# Fitting a nanobody to a DUF2325 protein

How can a nanobody grip a surface that mixes greasy side chains with polar groups and a strand's backbone? Covering the former is favorable, but the latter need hydrogen-bond partners once water is displaced. This is the problem posed by a helix-and-strand site on a DUF2325 domain-containing protein from Clostridia.

Target sequence: MSVVIIGGLDRMNSHYKNICKKHGCKSKVFTQPPANFQNQIGNPDLIVVFTKTVAHKMLDVATLKAQRTGTAIKYCHSSSSGALDEVLSEHLAC

Starting nanobody: EVQLQASGGGLVQAGGSLRLSCAASGRTPDFILMAWFRQAPGKEREFVTAILSNDSPISYTDSVKGRFTISRDNAKNTVYLEMNSLKPEDTAVYYCATPSLGTTVRLLLAKDYAYWGQGTQVTVSS

Backbone model:
């Protein structure tokens, strides 16, 4: 399963990746907008958005992807490790 | 428990405008995602638009783009749908909805939304 994470804190980048790895997930983490984000987002199985810290441009791209392709998306207020862990646990239990 | 109350529907002539409201109440969950769906006679509910708690509109279905505007007032926990240049094809029952706290959602799929308001009827005469 592939997960794209957008927003969150720069210092948490490796923590987010490790949490995804613990759940057996491949991840891409974008705490800041890259130049060609529309291409780099790809076609993940899940998009997680940390709403308090996400650049508006990244939010727009991720939301459009979810709308057009039916990709599952989660919008989270909290960008903590625990919040991400819970999102992945709930999603995979389905 | 979350309760949603949609209002503001009515009968208008083509080219007219309406403003719908959806008030949310219950336990104070952050309503991160609020969506409008509509159901025309004989059709299934279809996604219209949604908004995040940071006032970012997420998306509009193509048939309403440029004519409808979603907004929200977080102090009142209320979401609005400004509908302009209404067409007979916009005639439907309009519902507001939100997913369960902590769930992921496929945005266009009504079944992924756990809480629904009572609908409000919009009728556009030609």
């Amino acid at each position: 399963m592939s997960v794209v994470i957008i927003g969150g804190l720069d210092r948490m980048n490796s923590h987010y990746k490790n949490i995804c790895k613990k759940h057996g997930c491949k991840s891409k983490v974008f705490t800041q907008p890259p130049a060609n984000f529309q291409n780099q987002i790809g076609n993940p199985d899940l998009i997680v958005v940390f709403t308090k810290t996400v650049a508006h441009k990244m939010l727009d791209v991720a939301t459009l992807k979810a709308q057009r392709t039916g990709t599952a998306i989660k919008y989270c207020h909290s960008s903590s490790s625990g919040a991400l862990d819970e999102v992945l646990s709930e999603h995979l239990a389905c | 428990e979350v309760q949603l109350q949609a209002s503001g529907g009515g009968l208008v002539q083509a080219g007219g405008s309406l403003r719908l409201s959806c008030a949310a109440s219950g336990r104070t969950p952050d309503f991160i995602l609020m969506a409008w769906f509509r159901q025309a006679p004989g059709k299934e509910r279809e996604f219209v638009t949604a908004i995040l708690s940071n006032d970012s509109p997420i998306s509009y279905t193509d048939s309403v783009k440029g004519r409808f505007t979603i907004s929200r007032d977080n102090a009142k926990n209320t979401v609005y749908l400004e509908m302009n240049s209404l067409k007979p094809e916009d005639t439907a029952v309009y519902y507001c909805a939100t997913p369960s706290l902590g769930t992921t959602v496929r945005l266009l799929l009504a079944k992924d939304y756990a809480y629904w308001g009572q609908g409000t009827q919009v009728t556009v005469s030609s």

All structures here are modelled, and the effects on binding are computed from them rather than measured. Numbering runs sequentially along each chain, with no antibody scheme. Target residues are marked as such; all others are the nanobody's. Each variant is compared with its parent, the best design so far.

## 1. Positions 54 and 108

Problem: Asn54 in CDR2 grazes target Thr51 and Leu59, while Leu108 in CDR3 rests against target Gln67. What happens with arginine in place of Asn54 and tyrosine in place of Leu108?

Solution: Predicted affinity is lower, and the parent stays. No reliable pose emerges to explain why.

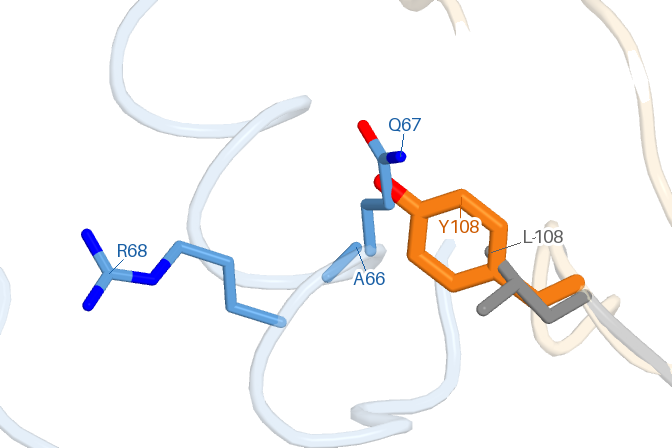
Tyrosine (orange) in place of Leu108 (gray), overlaid on the parent's pose, with target Ala66, Gln67 and Arg68 in blue. Throughout, dashed lines are the polar contacts of just the one model drawn; the text goes by what most predictions agree on, which may be fewer bonds.

## 2. Positions 30 and 52

Problem: Asp30 in CDR1 hydrogen-bonds to target His77, and Leu52 in CDR2 contacts target Leu59 and Tyr75. What about threonine in place of Asp30 and methionine in place of Leu52?

Solution: The variant underperforms in silico. Its placement is uncertain, leaving the new contacts unknown.

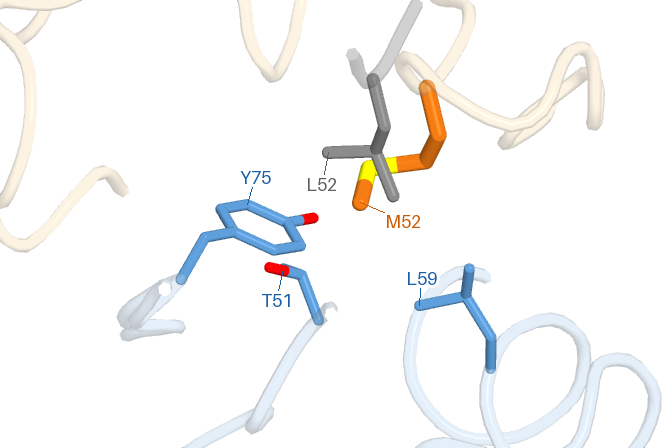
Methionine in place of Leu52, with target Thr51, Leu59 and Tyr75.

## 3. Positions 32 and 53

Problem: Ile32 in CDR1 covers target Tyr75, Cys76 and His77, the last of which Ser53 in CDR2 brushes. How do valine in place of Ile32 and tryptophan in place of Ser53 fare?

Solution: Predicted binding is reduced. Lost reach or added bulk could be responsible, but no dependable structure distinguishes them.

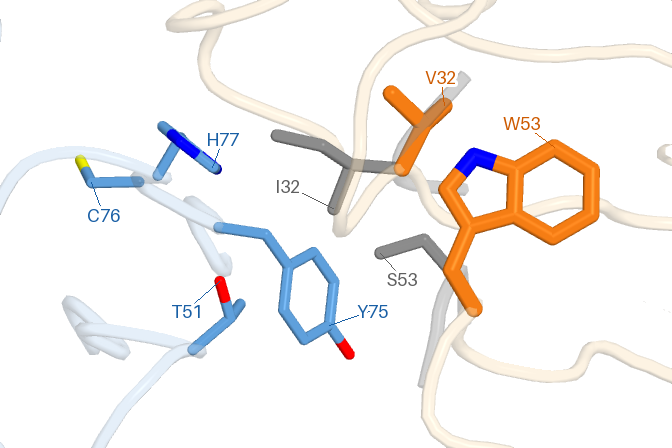
Valine in place of Ile32 and tryptophan in place of Ser53, with target Tyr75, Cys76 and His77.

## 4. Positions 33 and 108

Problem: Leu33 in CDR1 meets target Tyr75, and Leu108 meets target Gln67. What follows from valine in place of Leu33 and isoleucine in place of Leu108?

Solution: The pair is predicted to destabilize the complex. The geometry is unresolved, but both positions remain hydrophobic, so shape may matter.

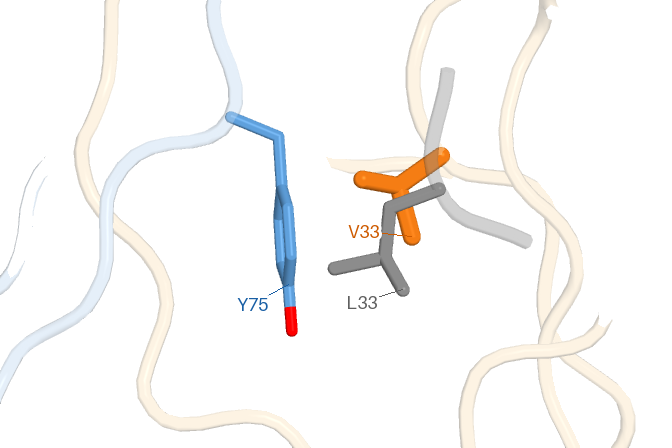
Valine in place of Leu33, with target Tyr75.

## 5. Positions 104 and 108

Problem: Thr104 in CDR3 touches target Leu46, Ile73 and Lys74 and hydrogen-bonds to target His91; Leu108 contacts target Gln67. What about methionine in place of Thr104 and histidine in place of Leu108?

Solution: Predicted affinity is lower. Losing threonine's hydroxyl might contribute, though the model is too uncertain to tell.

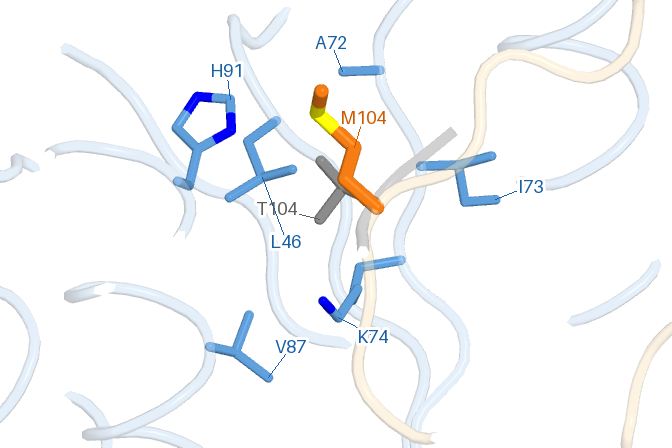
Methionine in place of Thr104, with target Leu46, Ile73, Lys74 and His91.

## 6. Positions 106 and 108

Problem: In CDR3, Arg106 lies against target Ala72 and Leu108 against target Gln67. What do threonine in place of Arg106 and asparagine in place of Leu108 do?

Solution: Together they underperform in silico, with no trustworthy pose to suggest a cause.

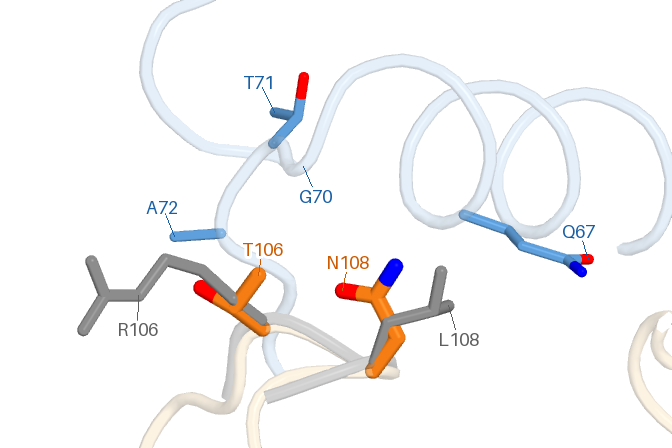
Threonine in place of Arg106 and asparagine in place of Leu108, overlaid on the parent's pose, with target Gln67 and Ala72.

## 7. Positions 58 and 108

Problem: Ile58 in CDR2 contacts target Thr63 and Tyr75, and Leu108 contacts target Gln67. How do methionine in place of Ile58 and threonine in place of Leu108 compare?

Solution: Predicted binding is reduced, and the starting design remains the parent. The new side chains cannot be reliably placed.

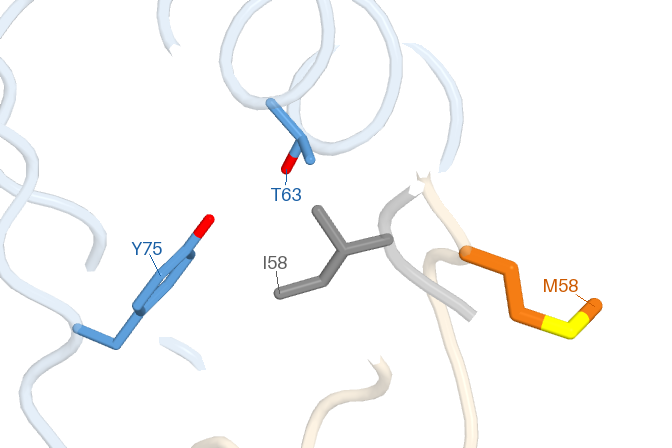
Methionine in place of Ile58, with target Thr63 and Tyr75.

## 8. Positions 55 and 108

Problem: Asp55 in CDR2 has no persistent target contact, while Leu108 rests on target Gln67. What happens with glycine in place of Asp55 and asparagine in place of Leu108?

Solution: Predicted affinity is higher, and both mutations carry forward. Asn108 keeps the contact and hydrogen-bonds to the backbone and side chain of target Gln67. Pairing amides plausibly helps, but Asn108 also appears in variant 6, and Gly55 may contribute through flexibility or charge removal.

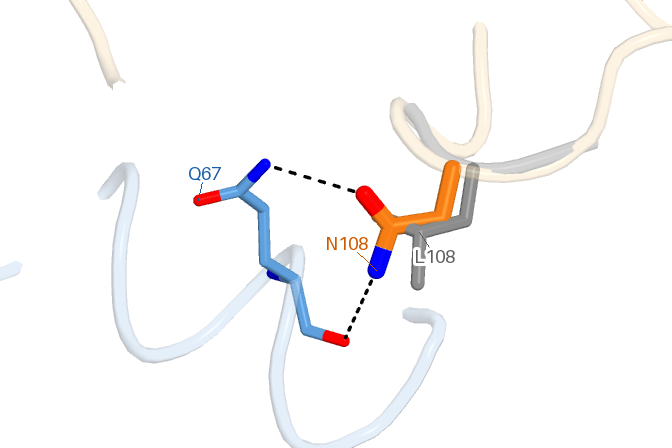
Asparagine in place of Leu108, with target Gln67.

## 9. Positions 32 and 54

Problem: Ile32 now contacts target Tyr75 and His77, and Asn54 skims target Thr51. What about valine in place of Ile32 and arginine in place of Asn54?

Solution: This variant underperforms its parent in silico. Arg54 hydrogen-bonds to target Val54's backbone and touches target Leu59, while Val32 retains only target Tyr75. The shorter valine may lose more than arginine adds.

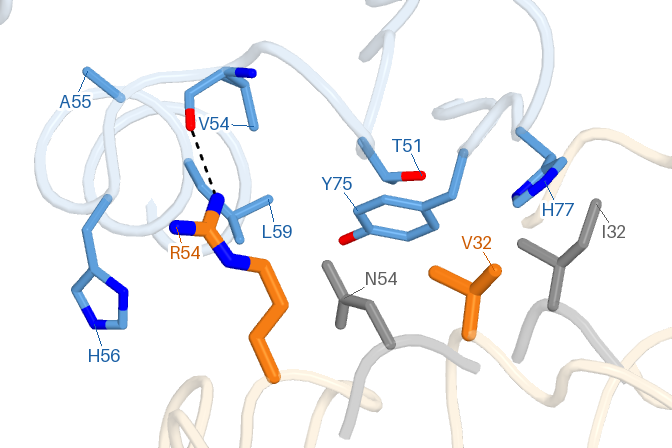
Valine in place of Ile32 and arginine in place of Asn54, with target Val54, Leu59, Tyr75 and His77.

## 10. Positions 54 and 106

Problem: Asn54 skims target Thr51, and Arg106 contacts target Ala72. What follows from arginine in place of Asn54 and tyrosine in place of Arg106?

Solution: Predicted binding is improved, and both are kept. Arg54 hydrogen-bonds to target His56 and forms a salt bridge with target Asp60, while Tyr106 spans target Gly70, Thr71 and Ala72. Leu52 trades its earlier partners for target Asp60 and Thr63. Charge pairing and broader loop coverage may both contribute.

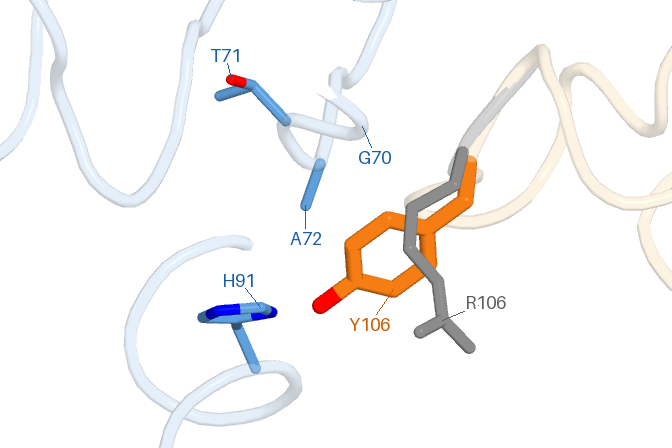
Tyrosine in place of Arg106, with target Gly70, Thr71 and Ala72.

## 11. Positions 59 and 107

Problem: Ser59 in CDR2 hydrogen-bonds to target Gln67, and Leu107 in CDR3 nestles against target Gln67 and Ile73. How do histidine in place of Ser59 and methionine in place of Leu107 fare?

Solution: Predicted affinity is far lower. Longer side chains might crowd target Gln67, but without a credible pose this is conjecture.

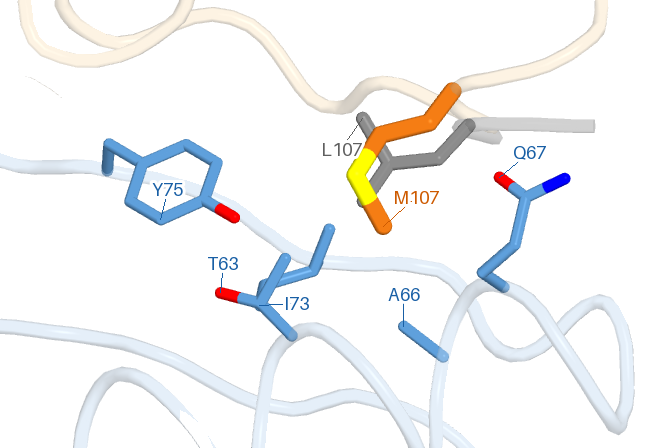
Methionine in place of Leu107, with target Gln67 and Ile73.

## 12. Positions 56 and 106

Problem: Ser56 in CDR2 grazes target Asp60, and Tyr106 covers target Gly70 through Ala72. What about aspartate in place of Ser56 and asparagine in place of Tyr106?

Solution: Predicted binding is sharply reduced. Asp56 finds no steady partner, and Asn106 contacts only target Gly70, hydrogen-bonding to its backbone. The nanobody shifts and Arg54's salt bridge disappears. Repulsion between the aspartates and loss of the ring are plausible causes.

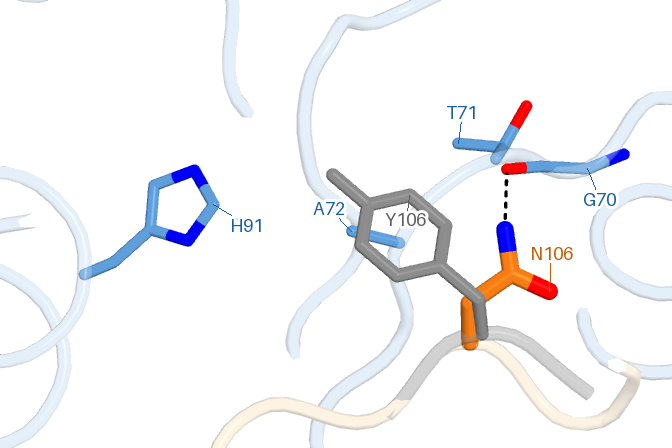
Asparagine in place of Tyr106, with target Gly70, Thr71 and Ala72.

## 13. Positions 52 and 104

Problem: Leu52 leans on target Asp60 and Thr63, and Thr104 now on target Ala72. What do glycine in place of Leu52 and valine in place of Thr104 do?

Solution: They are predicted to destabilize the complex greatly. Val104 reaches target Leu46, Ala72, Lys74 and His91, but Gly52 scarcely meets target Asp60, and Arg54's salt bridge is lost. Leucine may help brace CDR2 against the helix.

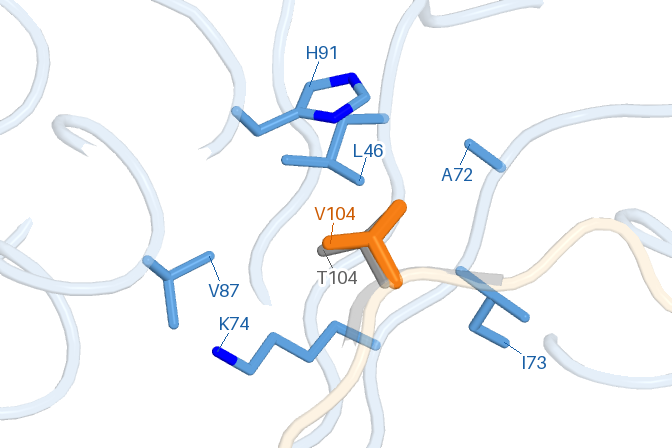
Valine in place of Thr104, with target Leu46, Ala72, Lys74 and His91.

## 14. Positions 101 and 104

Problem: Leu101 in CDR3 brushes target Lys74 and Tyr75, and Thr104 contacts target Ala72. What happens with glutamine in place of Leu101 and tyrosine in place of Thr104?

Solution: The variant underperforms badly in silico. Tyrosine may be too bulky here, although no reliable structure shows this.

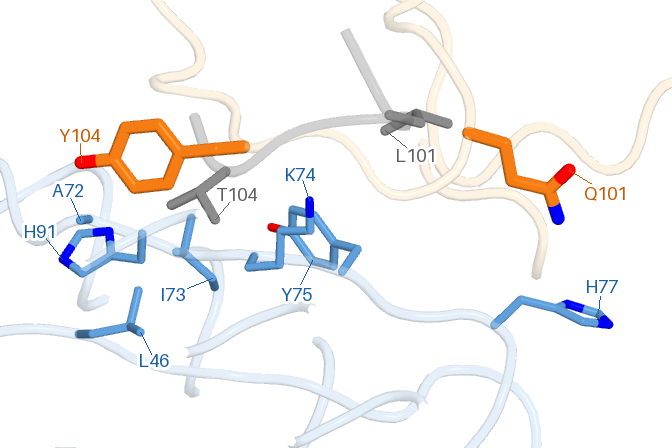
Glutamine in place of Leu101 and tyrosine in place of Thr104, with target Ala72, Lys74 and Tyr75.

## 15. Positions 56 and 101

Problem: Ser56 lightly touches target Asp60, as Leu101 does target Lys74 and Tyr75. How do leucine in place of Ser56 and asparagine in place of Leu101 compare?

Solution: Predicted affinity is lower. Leu56 covers target Asp60 and Asn101 hydrogen-bonds to target His77's backbone, but Ser59 loses its bond to target Gln67 and Thr104 leaves target Ala72. These losses, or shielding a charge from water, may outweigh the gains.

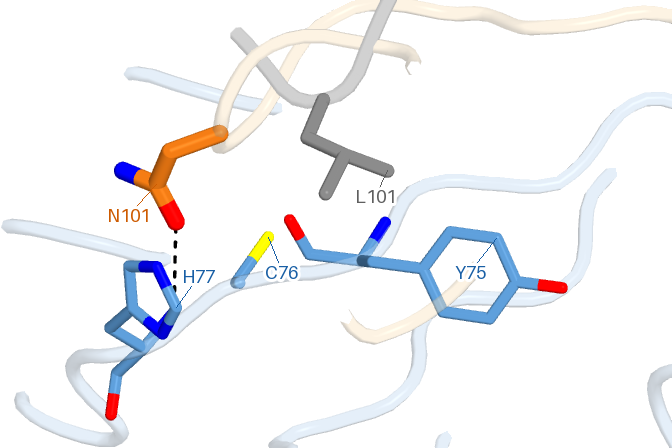
Asparagine in place of Leu101, with target Tyr75, Cys76 and His77.

## 16. Positions 59 and 106

Problem: Ser59 hydrogen-bonds to target Gln67, and Tyr106 spans target Gly70 through Ala72. What about asparagine in place of Ser59 and leucine in place of Tyr106?

Solution: Predicted binding is essentially unchanged, so the parent stays. Asn59 keeps the hydrogen bond and adds packing against target Leu64 and Gln67, while Leu106 reaches only target Ala72. Gain and loss may cancel.

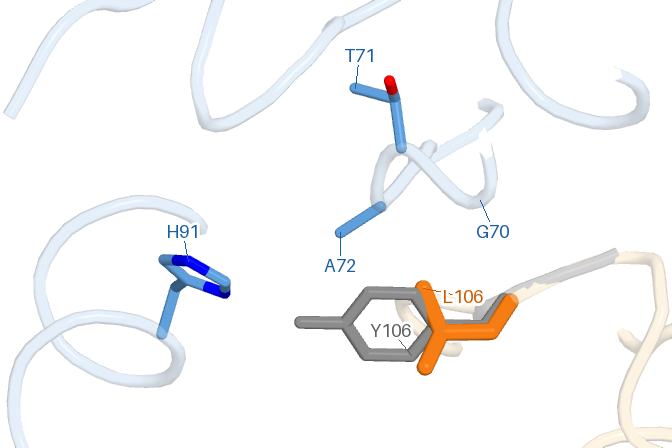
Leucine in place of Tyr106, with target Gly70, Thr71 and Ala72.

## 17. Positions 105 and 106

Problem: Val105 in CDR3 shares a backbone hydrogen bond with target Ile73, and Tyr106 covers target Gly70 through Ala72. What follows from glutamate in place of Val105 and leucine in place of Tyr106?

Solution: Predicted affinity is much lower, and no convincing pose emerges. Since variant 16 tolerates Leu106, suspicion falls on glutamate, whose charge may be costly to bury against the strand.

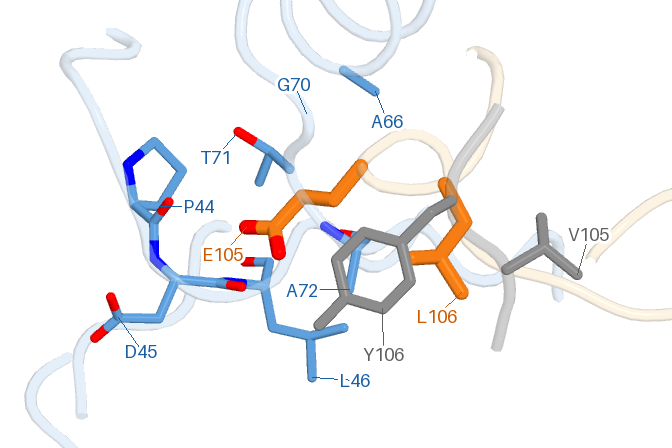
Glutamate in place of Val105 and leucine in place of Tyr106, overlaid on the parent's pose, with target Asp45, Leu46 and Ala72.

## 18. Positions 58 and 105

Problem: Ile58 contacts target Thr63 and Gln67, and Val105 pairs with target Ile73's backbone. How do leucine in place of Ile58 and isoleucine in place of Val105 fare?

Solution: Predicted binding is greatly improved, and both are kept. Leu58 adds target Leu64 to its contacts, while Ile105 preserves the backbone bond and reaches target Tyr75. Asn108 regains hydrogen bonds to target Gln67, which Ser59 now binds through its own backbone. Closer hydrophobic fit probably helps, though neither mutation is tested alone.

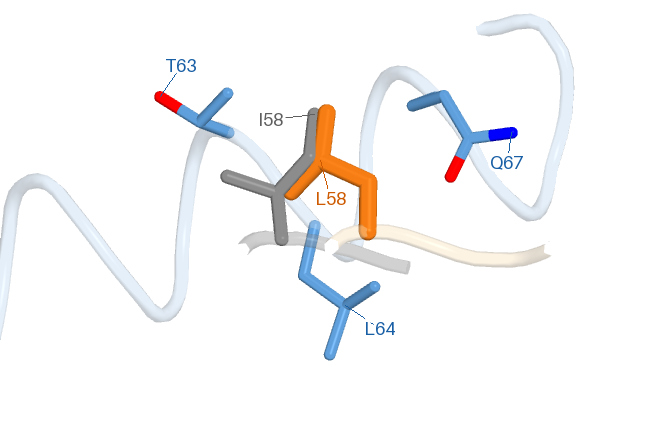
Leucine in place of Ile58, with target Thr63, Leu64 and Gln67.

## What does this target want?

Variant 18 is the overall best, with a confidently modelled interface and far higher predicted affinity than the start. It carries Arg54, Gly55, Leu58, Ile105, Tyr106 and Asn108.

Final nanobody: EVQLQASGGGLVQAGGSLRLSCAASGRTPDFILMAWFRQAPGKEREFVTAILSRGSPLSYTDSVKGRFTISRDNAKNTVYLEMNSLKPEDTAVYYCATPSLGTTIYLNLAKDYAYWGQGTQVTVSS

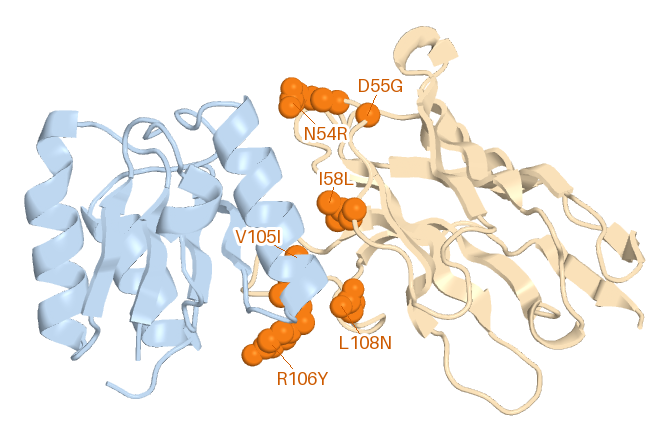
The final complex, with the target pale blue, the nanobody pale orange and side chains that differ from the start as orange spheres.

Along the helix, the predictions favor leucines at 52 and 58 around target Thr63, a positive charge at 54 facing target Asp60, and hydrogen-bond partners at 59 and 108 for target Gln67. Along the strand, they favor backbone pairing between position 105 and target Ile73, with aliphatic side chains at 32, 101 and 105 around target Tyr75 and at 107 against target Ile73. Tyrosine at 106 covers the adjoining loop, though leucine appears tolerable.

The predictions argue against glycine at 52, aspartate or leucine at 56, bulky residues at 104 and a negative charge at 105. Because every variant pairs two mutations, these preferences for individual positions remain inferences.